Engineer: The binder covers a surface of aromatic and basic side chains and exposed backbone on a NodB homology domain-containing protein from Crocinitomicaceae.

The target is: MRLYTFPKWLQKLYPGAIWEFSHHKKKTIYLTFDDGPNPEITHYILGLLEQFNAKGTFFCLGEQVEKHPDIYQEIQDRGHTIGNHSMTHPNGWFTSKKKYLSDIEEASKLIKSKLFRPPYGKISHPQFRALKKQGYHIIFWSVVSYDFDPALRKKDLIRKMKKLTHKGAVFVFHDNPKAVPVLKNELPKLMQFWKDEGYIFEAIPPK

The starting 70-residue minibinder is: MYRNLTPEEREELIEDLEGEMARTAEDIGFLRRYILDPDIDGESLRKAKEAYREAREELRYLYREYEAVR

Predicted complex (target, then binder):
């Protein structure tokens, strides 16, 4: 089950980053979607969220916003939160500080948000400190779905996501073409389960 | 603690352990390179060394679990 959570030993490198939220009075979870917008799947997710009276958080790629500015606007018009997921999806562990920050700055010309999620969850400590100094809030996750991985067994995914559900959890999904089978076939079932368990779906507050 | 697993439950657990071991080994490799960076500051070095020790302990635990379940 640890494969589906953010590694505890890496969390020590990122004091003040966010893996989950606390809510004192309500069962709340946060659905987040990385790598969009994509016409293949983002429209479907928006419709699904509306069906469940849910708000989500979308960590968009600058490249995808350039290609699909209308979908990017629709996410915002429907009241979801936008975050920055860089311009080109660089791996911070293998990218110089200068190139990494420049990529994020290019994305920020299109994506007006101080919420940032590192691609792959991989960011060096100097990169992290620099982004915090620029006013970014670094958002990781409690649970990653691996919705993009075709090797994962369908019913094992649902069982694992259910087991890892807790108040204030941040779930990662990907509104990219690789995740389409999971998002269309499994996410509706998970959302019904969460609703039946008394969870509400809130967006991460914008920054 | 693994003696009553179905063949399917056993295979799932083996796959999960193999995935966790591979990710943990990758993280250890990164942390080791990071610790050896001549430009690392003292606070970052302390945190990285602590994380490195914890990741290595986790990998040893995962190996023991893997040997017990296969």
């Amino acid at each position: 089950m640890r494969l589906y959570t953010f590694p505890k030993w890496l969390q020590k490198l990122y004091p003040g980053a966010i893996w989950e939220f606390s809510h004192h009075k309500k069962k709340t979870i946060y659905l987040t979607f990385d790598d969009g917008p994509n016409p293949e799947i983002t429209h479907y997710i928006l419709g699904l969220l509306e069906q469940f009276n849910a708000k989500g958080t979308f960590f968009c790629l600058g490249e995808q916003v350039e290609k699909h500015p209308d979908i990017y606007q629709e996410i915002q018009d429907r009241g979801h939160t936008i975050g920055n997921h860089s311009m080109t999806h660089p791996n911070g562990w293998f990218t110089s500080k200068k190139k990494y920050l420049s990529d994020i700055e290019e994305a920020s010309k299109l994506i007006k948000s101080k919420l940032f999620r590192p691609p792959y969850g991989k960011i060096s400590h100097p990169q992290f400190r620099a982004l915090k100094k620029q006013g970014y809030h670094i958002i990781f996750w409690s649970v990653v779905s691996y919705d993009f991985d075709p090797a994962l067994r369908k019913k094992d995914l649902i069982r694992k996501m259910k087991k890892l559900t807790h108040k204030g959890a941040v779930f990662v999904f990907h509104d990219n073409p690789k995740a389409v089978p999971v998002l269309k076939n499994e996410l509706p079932k998970l959302m019904q389960f969460w609703k039946d368990e008394g969870y509400i779906f809130e967006a991460i507050p914008p920054k | 603690m693994y003696r009553n697993l179905t063949p399917e439950e056993r295979e799932e657990l083996i796959e999960d352990l193999e995935g966790e071991m591979a990710r943990t080994a990758e993280d250890i490799g990164f942390l080791r390179r990071y610790i050896l960076d001549p430009d690392i500051d003292g606070e970052s070095l302390r945190k990285a060394k602590e994380a490195y020790r914890e990741a290595r302990e986790e990998l040893r635990y995962l190996y023991r679990e893997y040997e017990a379940v296969r």

Analyst: Nothing here comes from an assay, as structures and effects on binding are all model predictions. Each round modifies the incumbent, the best design so far, and is compared with it.

Engineer: In the binder's first helix, D27 hydrogen-bonds to target W9 and rests against L10. What does D27E do?

Analyst: It is predicted to diminish binding sharply, and the variant cannot be placed reliably. The charge is unchanged, so the extra length may be the problem.

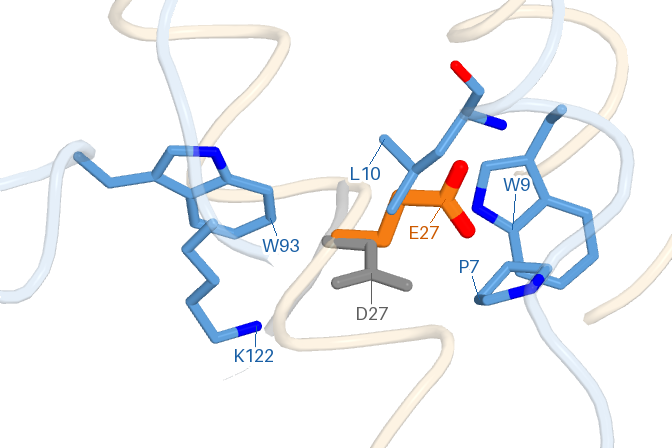
D27E is laid onto the earlier pose near target W9, L10, W93 and K122, with the old side chain gray, the new one orange and target residues blue. Only one of the repeated predictions is pictured each time, with dashes for its possible hydrogen bonds; the description keeps to bonds found in a majority of the models.

Engineer: Binder R33 only grazes target F94. How about R33A?

Analyst: That is predicted to be highly damaging. No dependable pose emerges, and so slight a contact does not explain the loss.

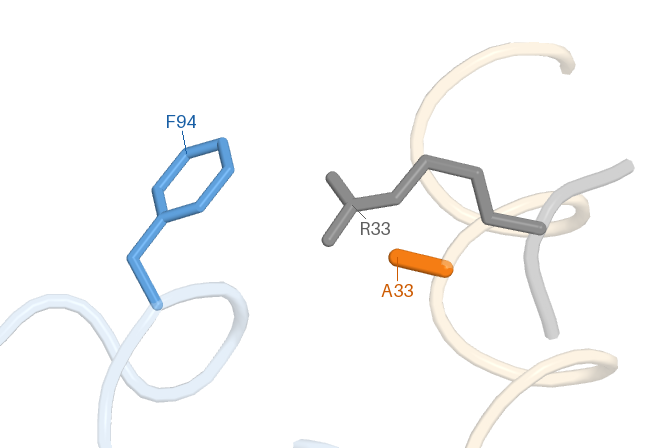
R33A is shown beside target F94.

Engineer: And E26W, where the binder's glutamate just brushes target K122?

Analyst: The variant is expected to be a much weaker binder. Its placement is uncertain, but the bulky indole may not fit, and any attraction to the lysine's charge would be reduced.

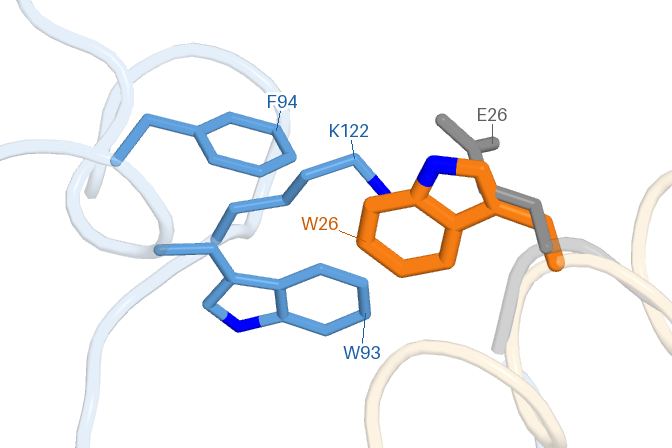
E26W is laid onto the earlier pose near target W93, F94 and K122.

Engineer: Binder R23 hydrogen-bonds to the backbone of target R2, L3 and T5, and lies against L3 and P7. What follows from R23H?

Analyst: It is less likely to bind, by the model, and has no clear pose. Histidine probably lacks the reach and the multiple donors that let arginine bridge several backbone carbonyls.

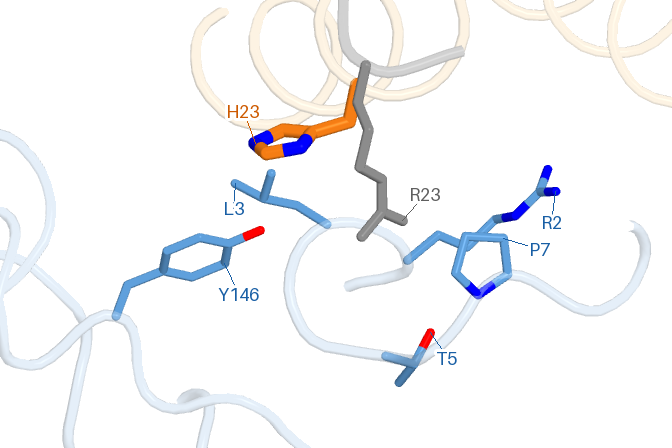
R23H appears with target R2, L3, T5 and P7.

Engineer: What about F30V? That binder ring sits against target W93.

Analyst: The substitution is predicted to be strongly deleterious. The new contacts are unresolved, though a small, branched valine plausibly covers too little of the tryptophan.

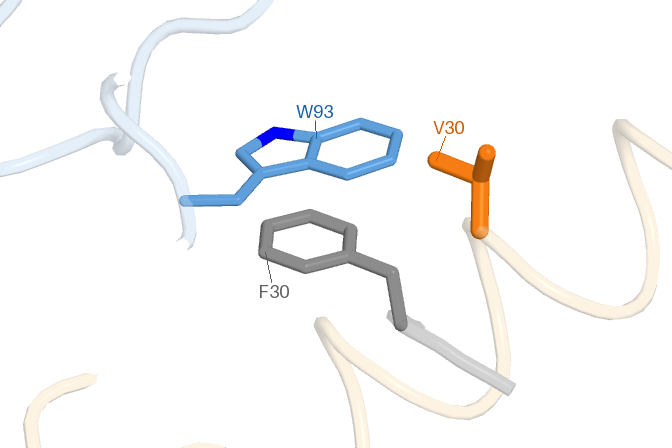
F30V is shown next to target W93.

Engineer: This round pairs E20Y with T24M. Binder E20 contacts target R2 and L3 and hydrogen-bonds to their backbone, while binder T24 touches target W9.

Analyst: Together they are predicted to diminish binding, with no trustworthy pose. Lost hydrogen bonds or crowding at W9 could be responsible, but the two effects cannot be separated.

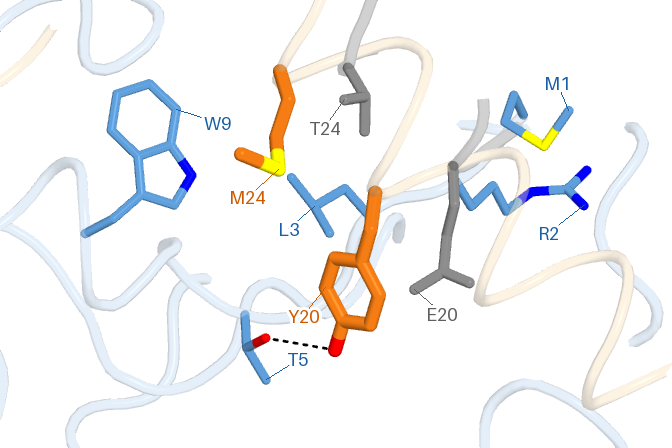
E20Y and T24M appear with target R2, L3 and W9.

Engineer: Suppose the same glutamate changes through E20V, alongside A55I in the second helix, where the alanine meets target W9.

Analyst: That design is far less likely to bind, by the model. Its arrangement is uncertain. Valine has no polar group to offer the backbone, and isoleucine may crowd W9, but neither is tested alone.

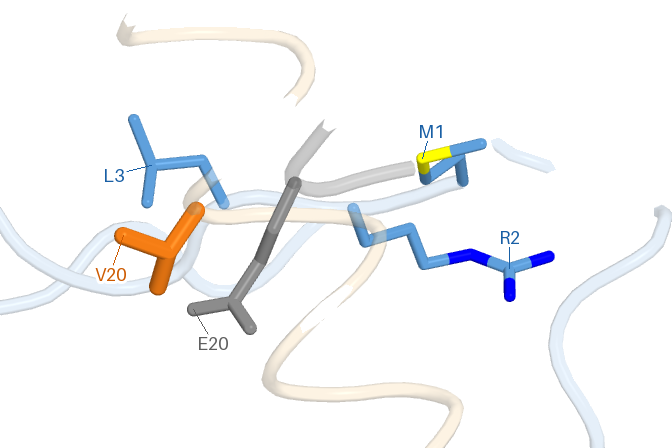
E20V is shown with target M1, R2 and L3.

Engineer: Binder E54 lies along target K12 and forms a salt bridge with it. How does E54L fare?

Analyst: It is predicted to be very damaging. No pose is convincing, but the likely cost is the salt bridge, which leucine cannot make.

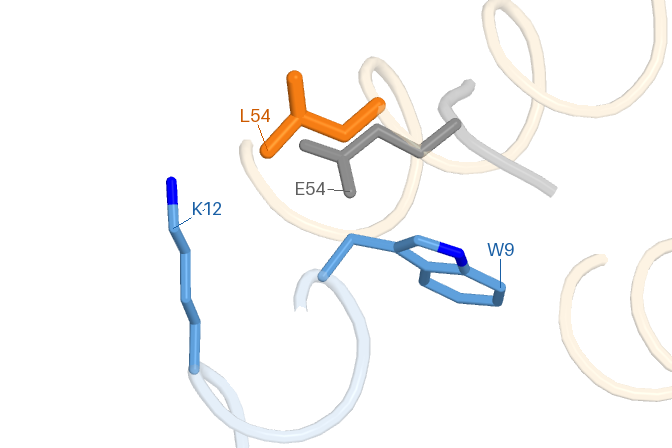
E54L appears beside target W9 and K12.

Engineer: Then consider E54M at that position, with E12D. Binder E12 pairs with target R159 and K160, close to the like-charged D156.

Analyst: This variant is expected to be a weaker binder, so the starting design remains the incumbent. Its contacts cannot be assigned. Methionine gives up the charge facing K12 and aspartate may reach its partners poorly, so either could contribute.

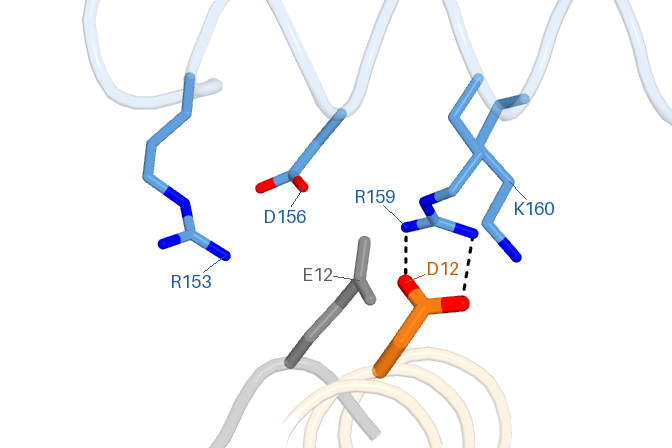
E12D is shown among target R153, D156, R159 and K160.

Engineer: In the second helix, binder K47 makes only glancing contact with target K12, L13 and P15. What happens with K47F?

Analyst: It is predicted to boost binding greatly and is carried forward. The pose shifts, and F47 nestles against target Y14, W93, S124 and H125. A ring probably suits this partly aromatic patch better than a positive charge near K12.

Elsewhere, binder D27 trades its hydrogen bond to target W9 for contact with W93 and a salt bridge to K122, and binder F30 reaches target F94. Binder T24 leaves target W9, and binder E12 no longer sits close to target D156.

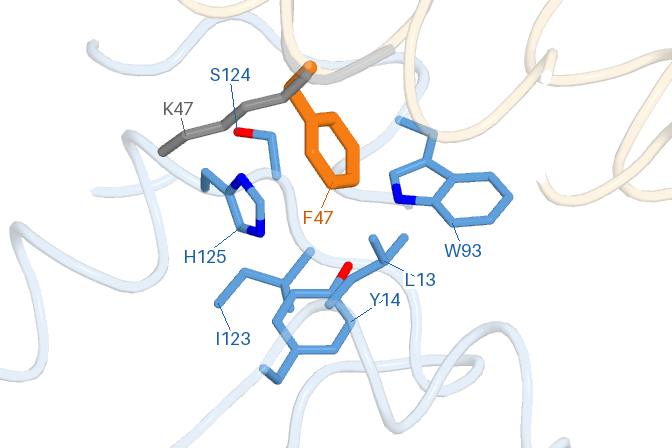
K47F is shown with target Y14, W93, S124 and H125, the old binder laid onto the new pose.

Engineer: Binder Y34 now leans on target W93, while binder A48 has no consistent partner. What do Y34Q and A48T do together?

Analyst: The pair is predicted to be advantageous, and both join the incumbent. Q34 only skims target S124 and P126, as T48 does target L13 and H125.

The pose moves again. Binder D41 gains a salt bridge to target R129, binder S44 hydrogen-bonds to target H125, and binder F30 exchanges target F94 for S124. Binder L31 and E43 lose touch with target W93 and P126, respectively. The benefit may come from this reseating, and neither substitution can be credited alone.

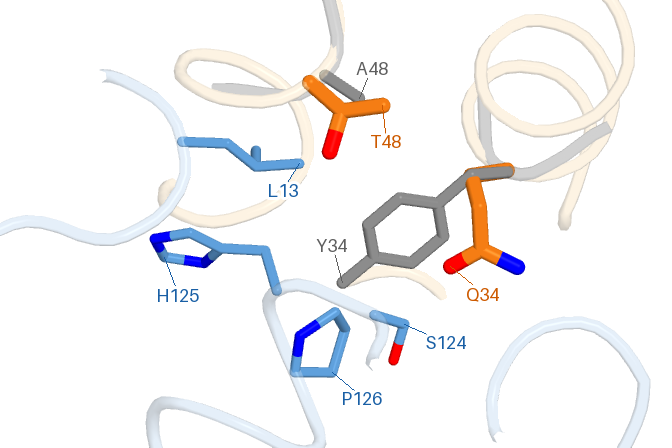
Y34Q and A48T appear with target L13, S124, H125 and P126, the old binder laid onto the new pose.

Engineer: Binder D27 currently touches target W9 and W93 and pairs with K122. What about D27T?

Analyst: The result is expected to be a stronger binder and becomes the incumbent. T27 keeps both tryptophan contacts without the salt bridge. Binder E26 gains contact with target W93, and binder D16 with target M1 and the backbone of R2. A compact, uncharged residue probably sits more comfortably by the two rings, which also fits the earlier result for the longer glutamate.

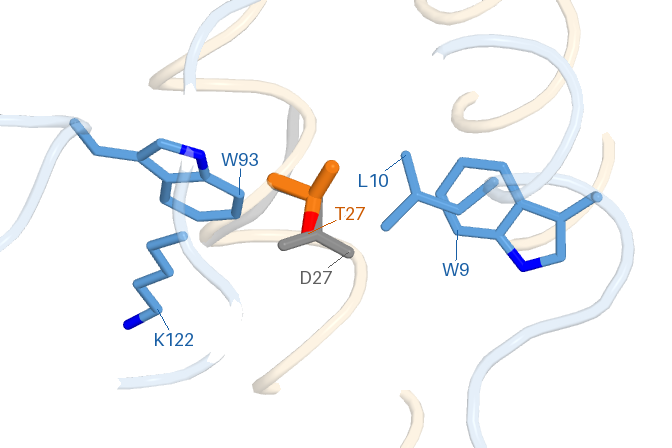
D27T is shown with target W9, L10, W93 and K122.

Engineer: Binder Y61 scarcely reaches target R2. How does Y61E compare?

Analyst: It is predicted to be neutral and is not kept. E61 finds no stable contact. Binder E65 gains a salt bridge to target R2 while binder E12 nears the like-charged target D156, effects that may cancel.

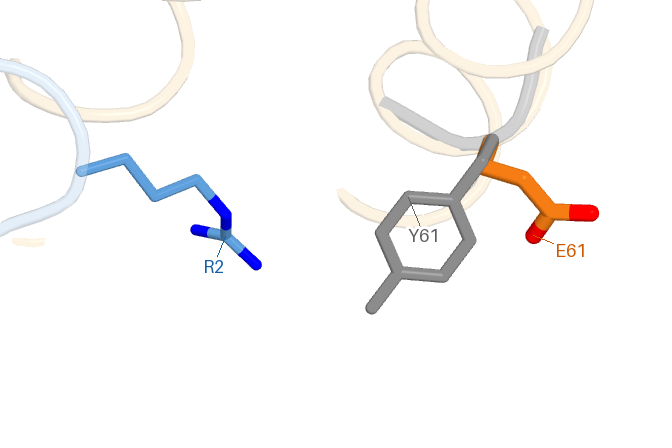
Y61E appears near target R2.

Engineer: Binder A55 still rests on target W9. What does A55M do?

Analyst: It is predicted to be severely deleterious. M55 still touches W9, but binder T27 loses that ring and binder E54 loses its packing against target K12. The larger side chain may wedge the surfaces apart, consistent with the round that includes A55I.

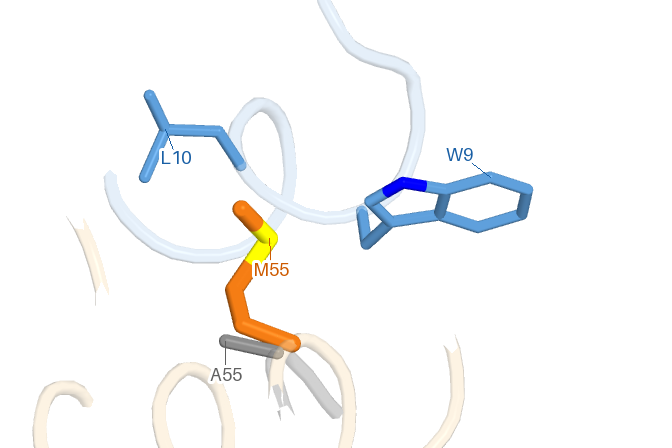
A55M is shown beside target W9 and L10.

Engineer: Binder D16 touches target M1 and hydrogen-bonds to the backbone of M1, R2 and L3. And D16E?

Analyst: It is predicted to be tolerated, with no clear gain, so the incumbent stands. E16 keeps only the M1 hydrogen bond and forms a salt bridge with target K160, while binder E20 pairs with target R2. The new charge pairs may offset the lost backbone bonds.

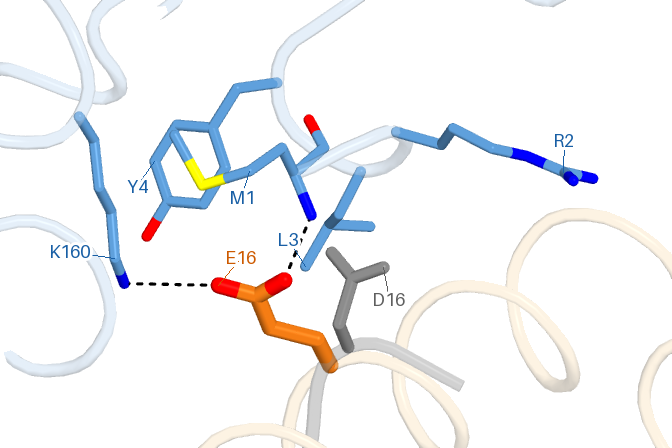
D16E appears with target M1, R2, L3 and K160.

Engineer: Which design comes out best overall?

Analyst: The one carrying K47F, Y34Q, A48T and D27T. It is expected to be a much stronger binder than the start, and its interface is modelled with confidence.

Its sequence is: MYRNLTPEEREELIEDLEGEMARTAETIGFLRRQILDPDIDGESLRFTKEAYREAREELRYLYREYEAVR

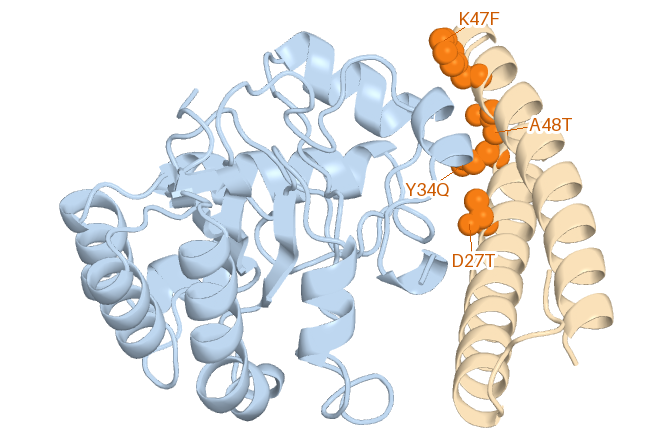
The whole final complex shows the target in pale blue, the binder in pale orange and the side chains changed from the start as orange spheres.

Engineer: So what does this target want from a binder?

Analyst: The predictions favor close packing around target W9, W93 and H125. That means aromatic rings at binder positions 30 and 47, a compact, uncharged threonine at 27 and a small alanine at 55. Q34 and T48 are favored as a pair.

Around that core, they favor binder R23 and an acidic residue at 16 for the target's N-terminal backbone. Acidic side chains also face its basic residues, with binder E54 at target K12, E12 at target R159 and K160, and D41 and E43 at target R129. Binder E26 and R33 are worth keeping despite their faint starting contacts, as the final model pairs E26 with target K122 and sets R33 against target F94 and the backbone of W93.

The predictions argue against bulk at binder positions 26 and 55, glutamate at 27, smaller side chains at 23, 30 and 33, and a hydrophobic replacement for E54.